The site on Gar1, an H/ACA RNA-protein complex protein from a Candidatus Helarchaeota archaeon, poses a problem of mixed chemistry. Charged and amide side chains lie among hydrophobic ones, so a binder has to cover the greasy groups without stranding the polar ones away from water.

Target sequence: MRRINKVLHVSNQKHLIVRVAPNQINVLKIGQTVVTENLTKLGRIFDIFGPVNHPFVSIKLNPDIMGAENLVGEMIYSFEEKKSKKRKRNS

Starting nanobody (VHH): QVQLQESGGGLVQAGGSLRLSCAASGSVSGINSMGWYRQAPGKLRELVAAINSDGETMYADSVKGRFTISRDNAKNTVYLQMNSLKAEDTAVYYCNARKLRGVTSDAYWGQGTQVTVSS

In silico complex, binder last:
């Protein structure tokens, strides 16, 4: 797992918005699973955006996440699951 | 109230192993996760490993493959098996337990146990 940063705010579209350092962009990837310190799966990195010297990350929350505003100021982490994309079954 | 008692710390040669234990007591119902943090002198405290009641685990990249967290739910005890220890693993290790509070959690901490890895 890798530390992202503390949640800055929650957008109108129910994304977590987080400031990140420019040197984190190379290791953070769209689609990575995001968790709390309690191993609560929150959602996935949706976008990496903003100025090159002041980048942001957005996390699209899973629909079952309630009370997202309580996450403001909480530290969040990214990690690759045992497989970052489930193998498609041809059937 | 949750009380956490760490044990198993000490001095060990580089390449050696230690096993940390942490027993939870008091109002232990509702503990959802247990884990280990560490803090070296002059550094911020960092999450090392965590395990939830379903047995899912998370490891810091710096310890993955060398450390193993496990949990005995009947005893409310968590263990950290630390293998292939390096000087950079020298720190105070804190046991942690968390009870869910909505999407966040309430955290409980032990007093810490010193691990020192000599070259």
């Amino acid at each position: 797992m890798r530390r992202i940063n503390k949640v800055l705010h929650v957008s109108n579209q129910k994304h977590l918005i987080v400031r990140v350092a420019p040197n984190q962009i190379n290791v953070l990837k769209i689609g990575q699973t995001v968790v709390t310190e309690n191993l609560t799966k929150l959602g996935r990195i949706f976008d990496i955006f903003g100025p090159v010297n002041h980048p942001f990350v957005s996390i699209k929350l899973n629909p079952d996440i309630m009370g997202a505003e309580n996450l403001v100021g909480e530290m969040i982490y990214s990690f690759e699951e045992k497989k970052s994309k489930k193998r498609k079954r041809n059937s | 109230q949750v009380q956490l008692q760490e044990s198993g710390g000490g001095l060990v040669q580089a390449g050696g192993s230690l096993r940390l234990s942490c027993a939870a007591s008091g109002s232990v119902s509702g503990i959802n996760s247990m884990g280990w943090y560490r803090q070296a002198p002059g550094k911020l405290r960092e999450l090392v490993a965590a395990i939830n009641s379903d047995g899912e685990t998370m490891y810091a990249d710096s310890v993955k493959g060398r450390f193993t967290i496990s949990r005995d739910n009947a005893k409310n005890t968590v263990y950290l098996q630390m293998n292939s220890l390096k000087a950079e693993d020298t720190a105070v290790y804190y046991c942690n337990a968390r009870k869910l509070r909505g999407v966040t959690s309430d955290a409980y901490w032990g007093q810490g146990t010193q691990v020192t890895v000599s070259s």

Numbering runs sequentially along each chain, not by an antibody scheme. All structures and outcomes here are computed predictions, untested by experiment.

At the outset, the binder's CDR2 lies against target M1, V35, L39 and K41, while its CDR3 reaches target E37, N38, N70, L71 and E74. CDR1 hydrogen-bonds to target N38, and the framework meets target M1, R2, E37 and Y77. This design is the first lead, and every mutation is in the binder.

## Candidate 1: positions 59 and 105

Changing Y to P at position 59 and S to N at position 105 gives a large predicted loss. Originally, CDR2's Y59 makes a backbone-to-backbone hydrogen bond with target M1, and CDR3's S105 rests against target N38. The variant cannot be placed reliably. Proline lacks an amide hydrogen and restricts the backbone, which may disrupt that pairing, but neither mutation is tested alone.

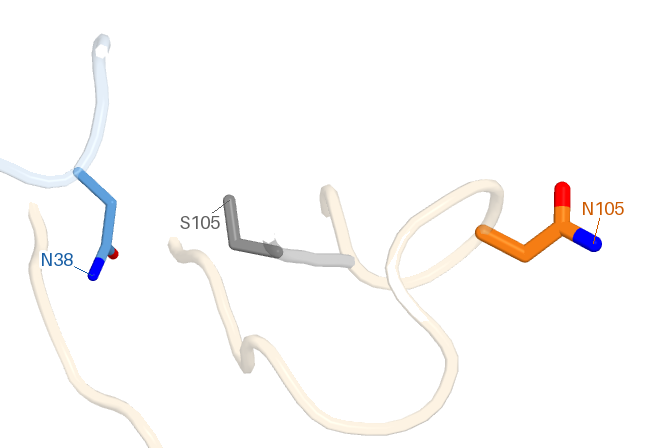
S to N at position 105 near target N38, overlaid on the earlier pose, with the old side chain gray, the new one orange and target residues blue. Here and below, any dashes link polar atoms that lie close in one sampled model; the text counts only contacts that most of the models share.

## Candidate 2: position 103

With V to D at position 103, the modelled interaction gets much weaker. This CDR3 valine touches target L71, and with aspartate no trustworthy pose emerges. The likely cost is stripping water from a carboxylate beside a hydrocarbon that offers nothing in return.

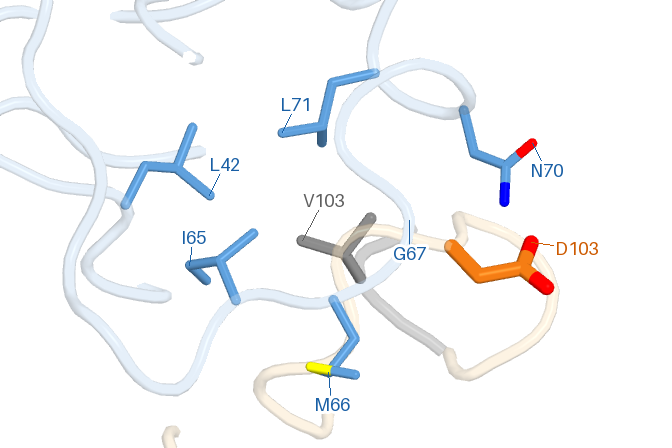
V to D at position 103, with target L42, I65 and L71.

## Candidate 3: position 104

T to V at position 104 leaves the prediction essentially unchanged. Both similarly shaped side chains lie between CDR3 and target N70 and E74, so the threonine hydroxyl seems dispensable. The starting design remains the current lead.

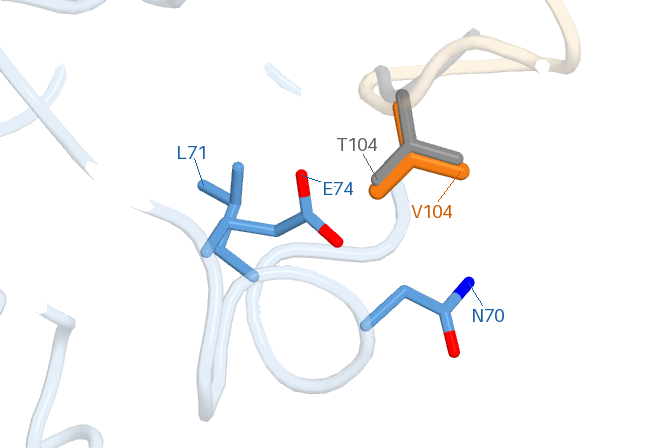
T to V at position 104, with target N70, L71 and E74.

## Candidate 4: positions 33 and 52

Together, S to I at position 33 and N to D at position 52 are computed to be strongly unfavorable. In the current lead, CDR1's S33 hydrogen-bonds to target N38 and CDR2's N52 leans on target L39. The variant has no dependable pose. Isoleucine may crowd a spot that fits serine, though the pair does not separate that from the added charge.

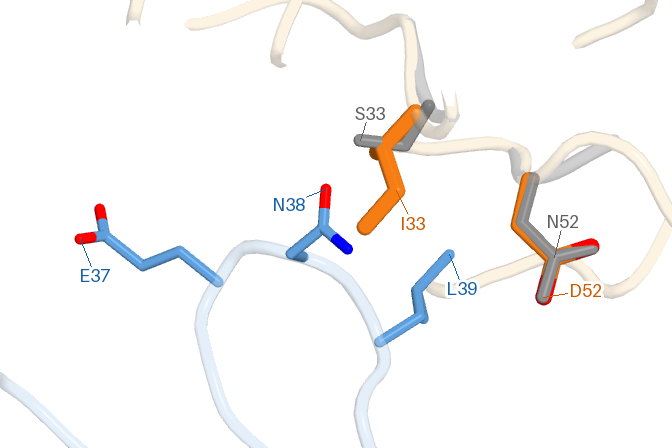
S to I at position 33 and N to D at position 52, overlaid on the earlier pose near target E37, N38 and L39.

## Candidate 5: position 103

V to I at position 103 brings a predicted gain. Where valine meets only target L71, isoleucine also reaches target L42 and I65. Its extra carbon probably fills out the same hydrophobic patch that suits aspartate so poorly. This becomes the current lead.

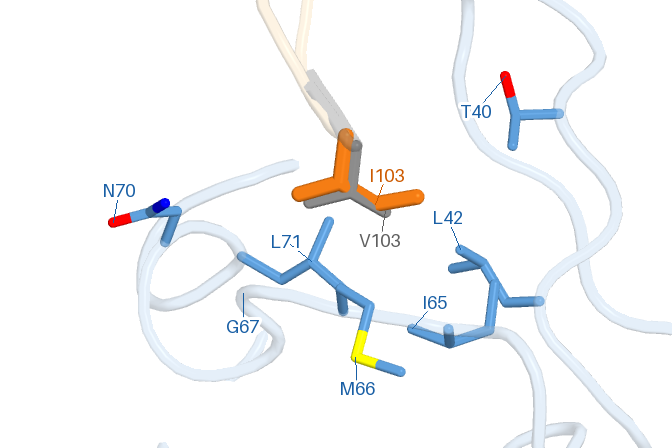
V to I at position 103, with target L42, I65 and L71.

## Candidate 6: positions 56 and 59

The modelled interaction gets stronger with E to F at position 56 and Y to A at position 59. In CDR2, a salt bridge to target K41 gives way to a ring lying against target L39, K41 and F79. An exposed ion pair is often worth little, so covering nonpolar surface may be the better trade, though the credit belongs to the pair.

Binder A59 keeps the backbone bond to target M1, which needs no tyrosine ring. Target N38 loses its hydrogen bond to binder S33 and its contact with binder L100. Both mutations are kept.

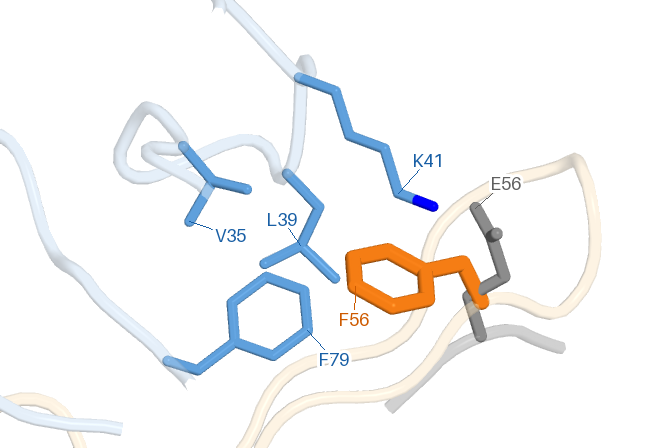
E to F at position 56, with target V35, L39, K41 and F79.

## Candidate 7: positions 33 and 58

S to A at position 33, combined with M to I at position 58, is computed to be favorable. Binder A33 stays against target N38 and adds a hydrogen bond involving backbone, while binder N32 and L100 also settle against that asparagine. In CDR2, I58 retains methionine's contacts with target M1, L39 and F79 but gives up V35. A closer fit around target N38 may contribute, though neither mutation is isolated. Both carry forward.

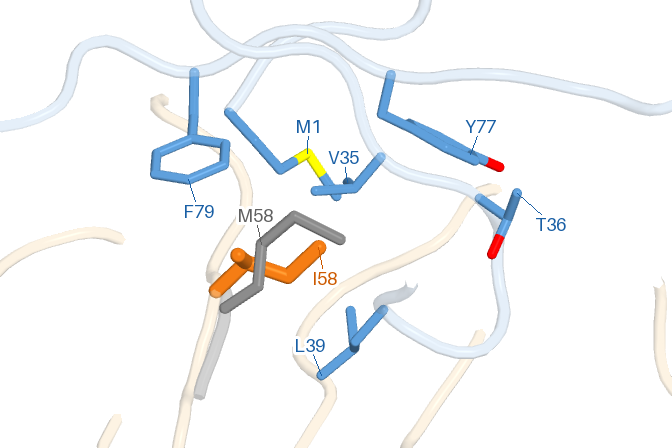
M to I at position 58, with target M1, V35, L39 and F79.

## Candidate 8: positions 50 and 51

By the model, A to D at position 50 with I to T at position 51 makes the nanobody far less likely to bind. In the current lead's CDR2, A50 sits against target L39 and I51 only grazes it. No reliable placement is found for the variant. A charge pressed against leucine is a plausible cause, although threonine could also unsettle CDR2.

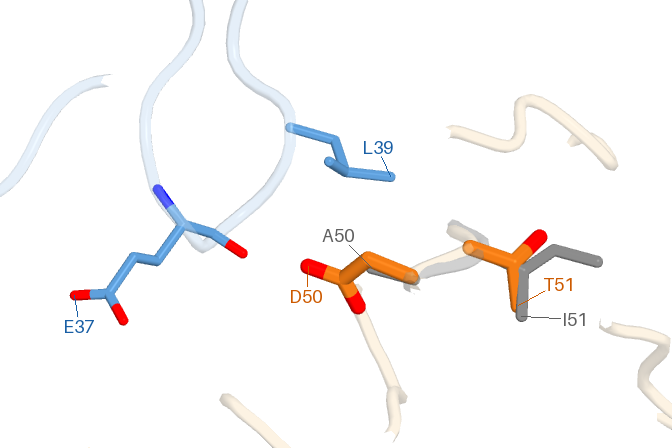
A to D at position 50 and I to T at position 51, overlaid on the earlier pose near target E37 and L39.

## Candidate 9: positions 52 and 58

N to S at position 52 and I to L at position 58 yield a predicted gain. Binder S52 still meets target L39, and L58 still meets target M1, L39 and F79. Target N38 actually loses its contact with binder N32 and its hydrogen bond to A33. The contacts do not explain the improvement, which may lie in finer shape matching. This is now the current lead.

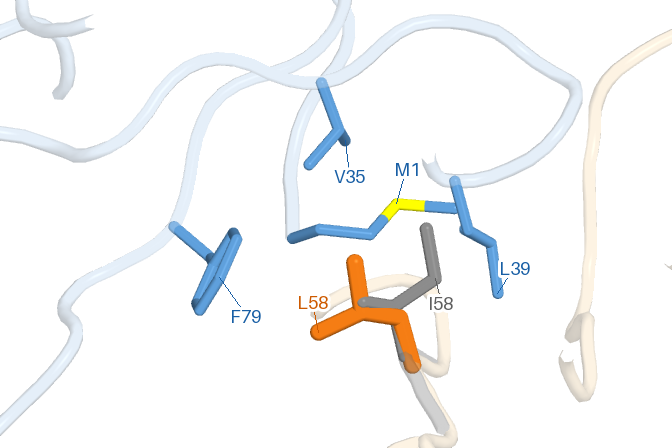
I to L at position 58, with target M1, V35, L39 and F79.

## Candidate 10: positions 58 and 98

Pairing L to I at position 58 with R to E at position 98 makes the modelled interaction much weaker. Isoleucine keeps leucine's partners, but in CDR3 the salt bridge from R98 to target E37 becomes an encounter between two negative charges. Repulsion is the likeliest explanation, although the change at 58 may add to it. New contacts elsewhere, including a hydrogen bond from binder S105 to target N38, do not compensate.

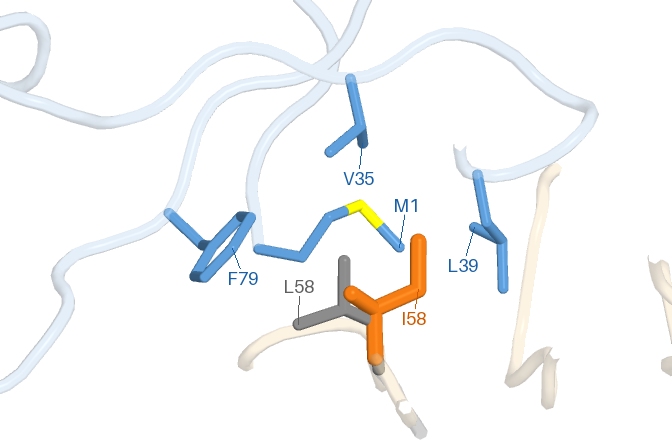
L to I at position 58, with target M1, V35, L39 and F79.

## Candidate 11: positions 51 and 52

The prediction holds about level after I to L at position 51 and S to D at position 52. Binder residue 51 remains marginal to target L39, and D52 touches it as serine does, while binder L58 slips away from it. Aspartate is thus tolerated here, pointing tentatively to I33 as the trouble in candidate 4. The current lead stays.

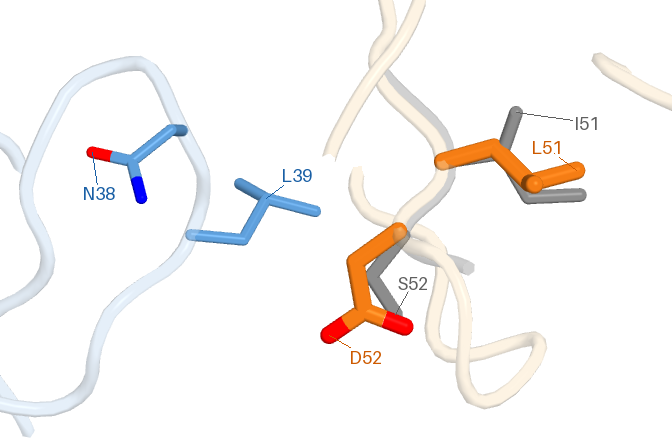
S to D at position 52 and I to L at position 51, with target N38 and L39.

## Candidate 12: positions 50 and 98

A to P at position 50 plus R to S at position 98 is computed to be roughly neutral. Proline keeps target L39 and adds M1. Serine gives up the salt bridge to target E37 and scarcely reaches N38, while binder L47 comes against target E37 and S105 hydrogen-bonds to target N38. Either the bridge is dispensable or these gains offset it. Neither mutation is kept.

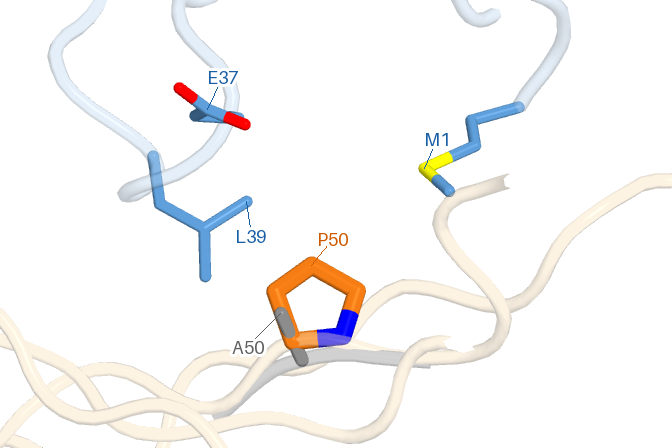
A to P at position 50, with target M1, E37 and L39.

## Candidate 13: position 104

On the current lead, T to V at position 104 makes no appreciable predicted difference. Contacts with target N70 and E74 persist, as in candidate 3, and threonine stays.

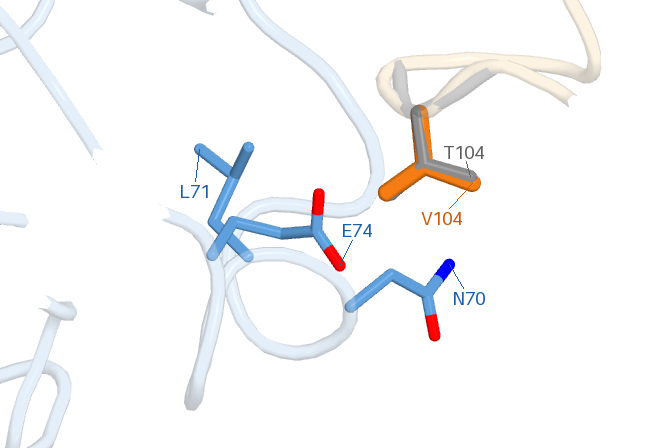
T to V at position 104, with target N70, L71 and E74.

## Candidate 14: positions 58 and 100

With L to M at position 58 and L to Q at position 100, the model finds binding less likely. Methionine adds target V35 to leucine's partners, while in CDR3 glutamine all but loses the contact L100 makes with target N38. Either change could be responsible.

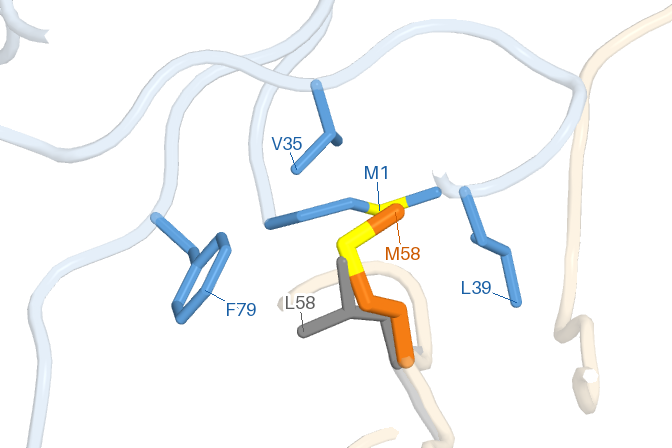
L to M at position 58, with target M1, V35, L39 and F79.

## Candidate 15: positions 32 and 98

A large predicted loss follows N to F at position 32 and R to L at position 98. In the current lead, CDR1's N32 just brushes target N38, and R98 pairs with target E37. The variant's pose is unreliable. Since candidate 12 manages without the salt bridge, its removal alone seems insufficient. The bulky ring, or leucine covering polar groups, may be the cause.

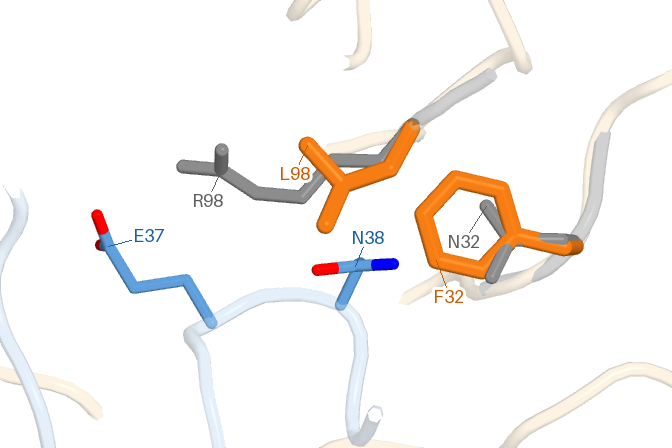
R to L at position 98 and N to F at position 32, overlaid on the earlier pose near target E37 and N38.

## Candidate 16: position 58

Alone, L to M at position 58 is computed to be unfavorable. Methionine keeps target M1, L39 and F79 and adds V35, so lost contacts are not the explanation. Its flexible chain may cost more to immobilize. This mutation could account for candidate 14's loss without any penalty from glutamine.

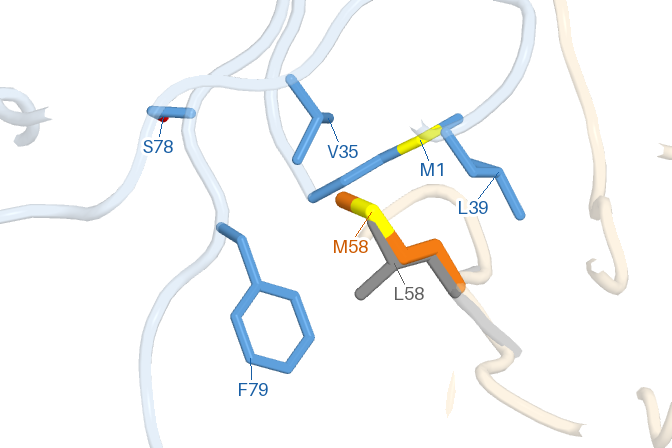
L to M at position 58, with target M1, V35, L39 and F79.

## Candidate 17: position 104

T to I at position 104 neither strengthens nor weakens the modelled interaction noticeably. Isoleucine meets the same target N70 and E74, polar neighbors that apparently offer no reward for extra hydrocarbon. The current lead stands.

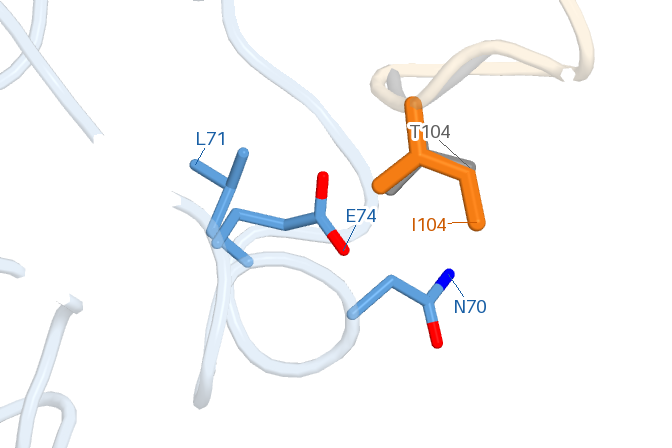
T to I at position 104, with target N70, L71 and E74.

## What the target wants

The best design overall is candidate 9, with a confidently modelled interface and much stronger predicted binding than the start. It carries A33, S52, F56, L58, A59 and I103.

Final sequence: QVQLQESGGGLVQAGGSLRLSCAASGSVSGINAMGWYRQAPGKLRELVAAISSDGFTLAADSVKGRFTISRDNAKNTVYLQMNSLKAEDTAVYYCNARKLRGITSDAYWGQGTQVTVSS

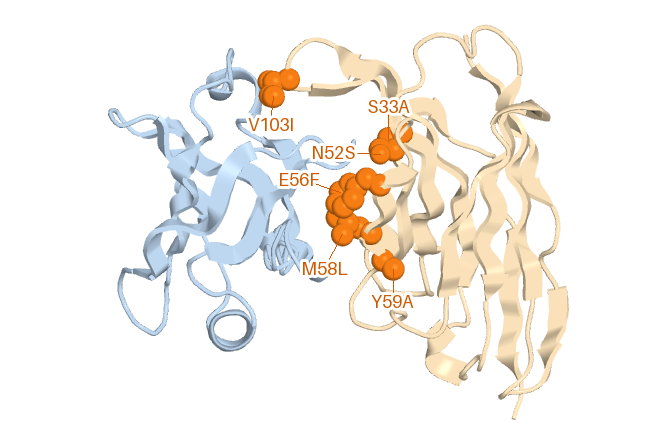
The final complex, with the target pale blue, the binder pale orange and side chains that differ from the start as orange spheres.

The predictions favor well-fitted hydrophobic side chains on two patches. Against target L42, I65 and L71, binder position 103 prefers isoleucine to valine and rejects aspartate. Across target M1, L39, K41 and F79, the favored arrangement is phenylalanine at binder position 56, gained alongside A59, and leucine rather than methionine at 58.

Around target N38 and L39, the favored designs keep binder positions 33, 50 and 52 small. They also retain the backbone bond from binder position 59 to target M1, the salt bridge from binder D61 to target R2 and the hydrogen bond from binder Y37 to target E37, though the last two are never varied. Arginine suits binder position 98 beside target E37 without appearing essential, and 104 accepts threonine, valine or isoleucine.

Beyond aspartate at 103, the predictions argue against acids at binder positions 50 and 98, proline at 59, bulk at 32 or 33, and leucine at 98, with the caution that each of these is seen only in a double mutant.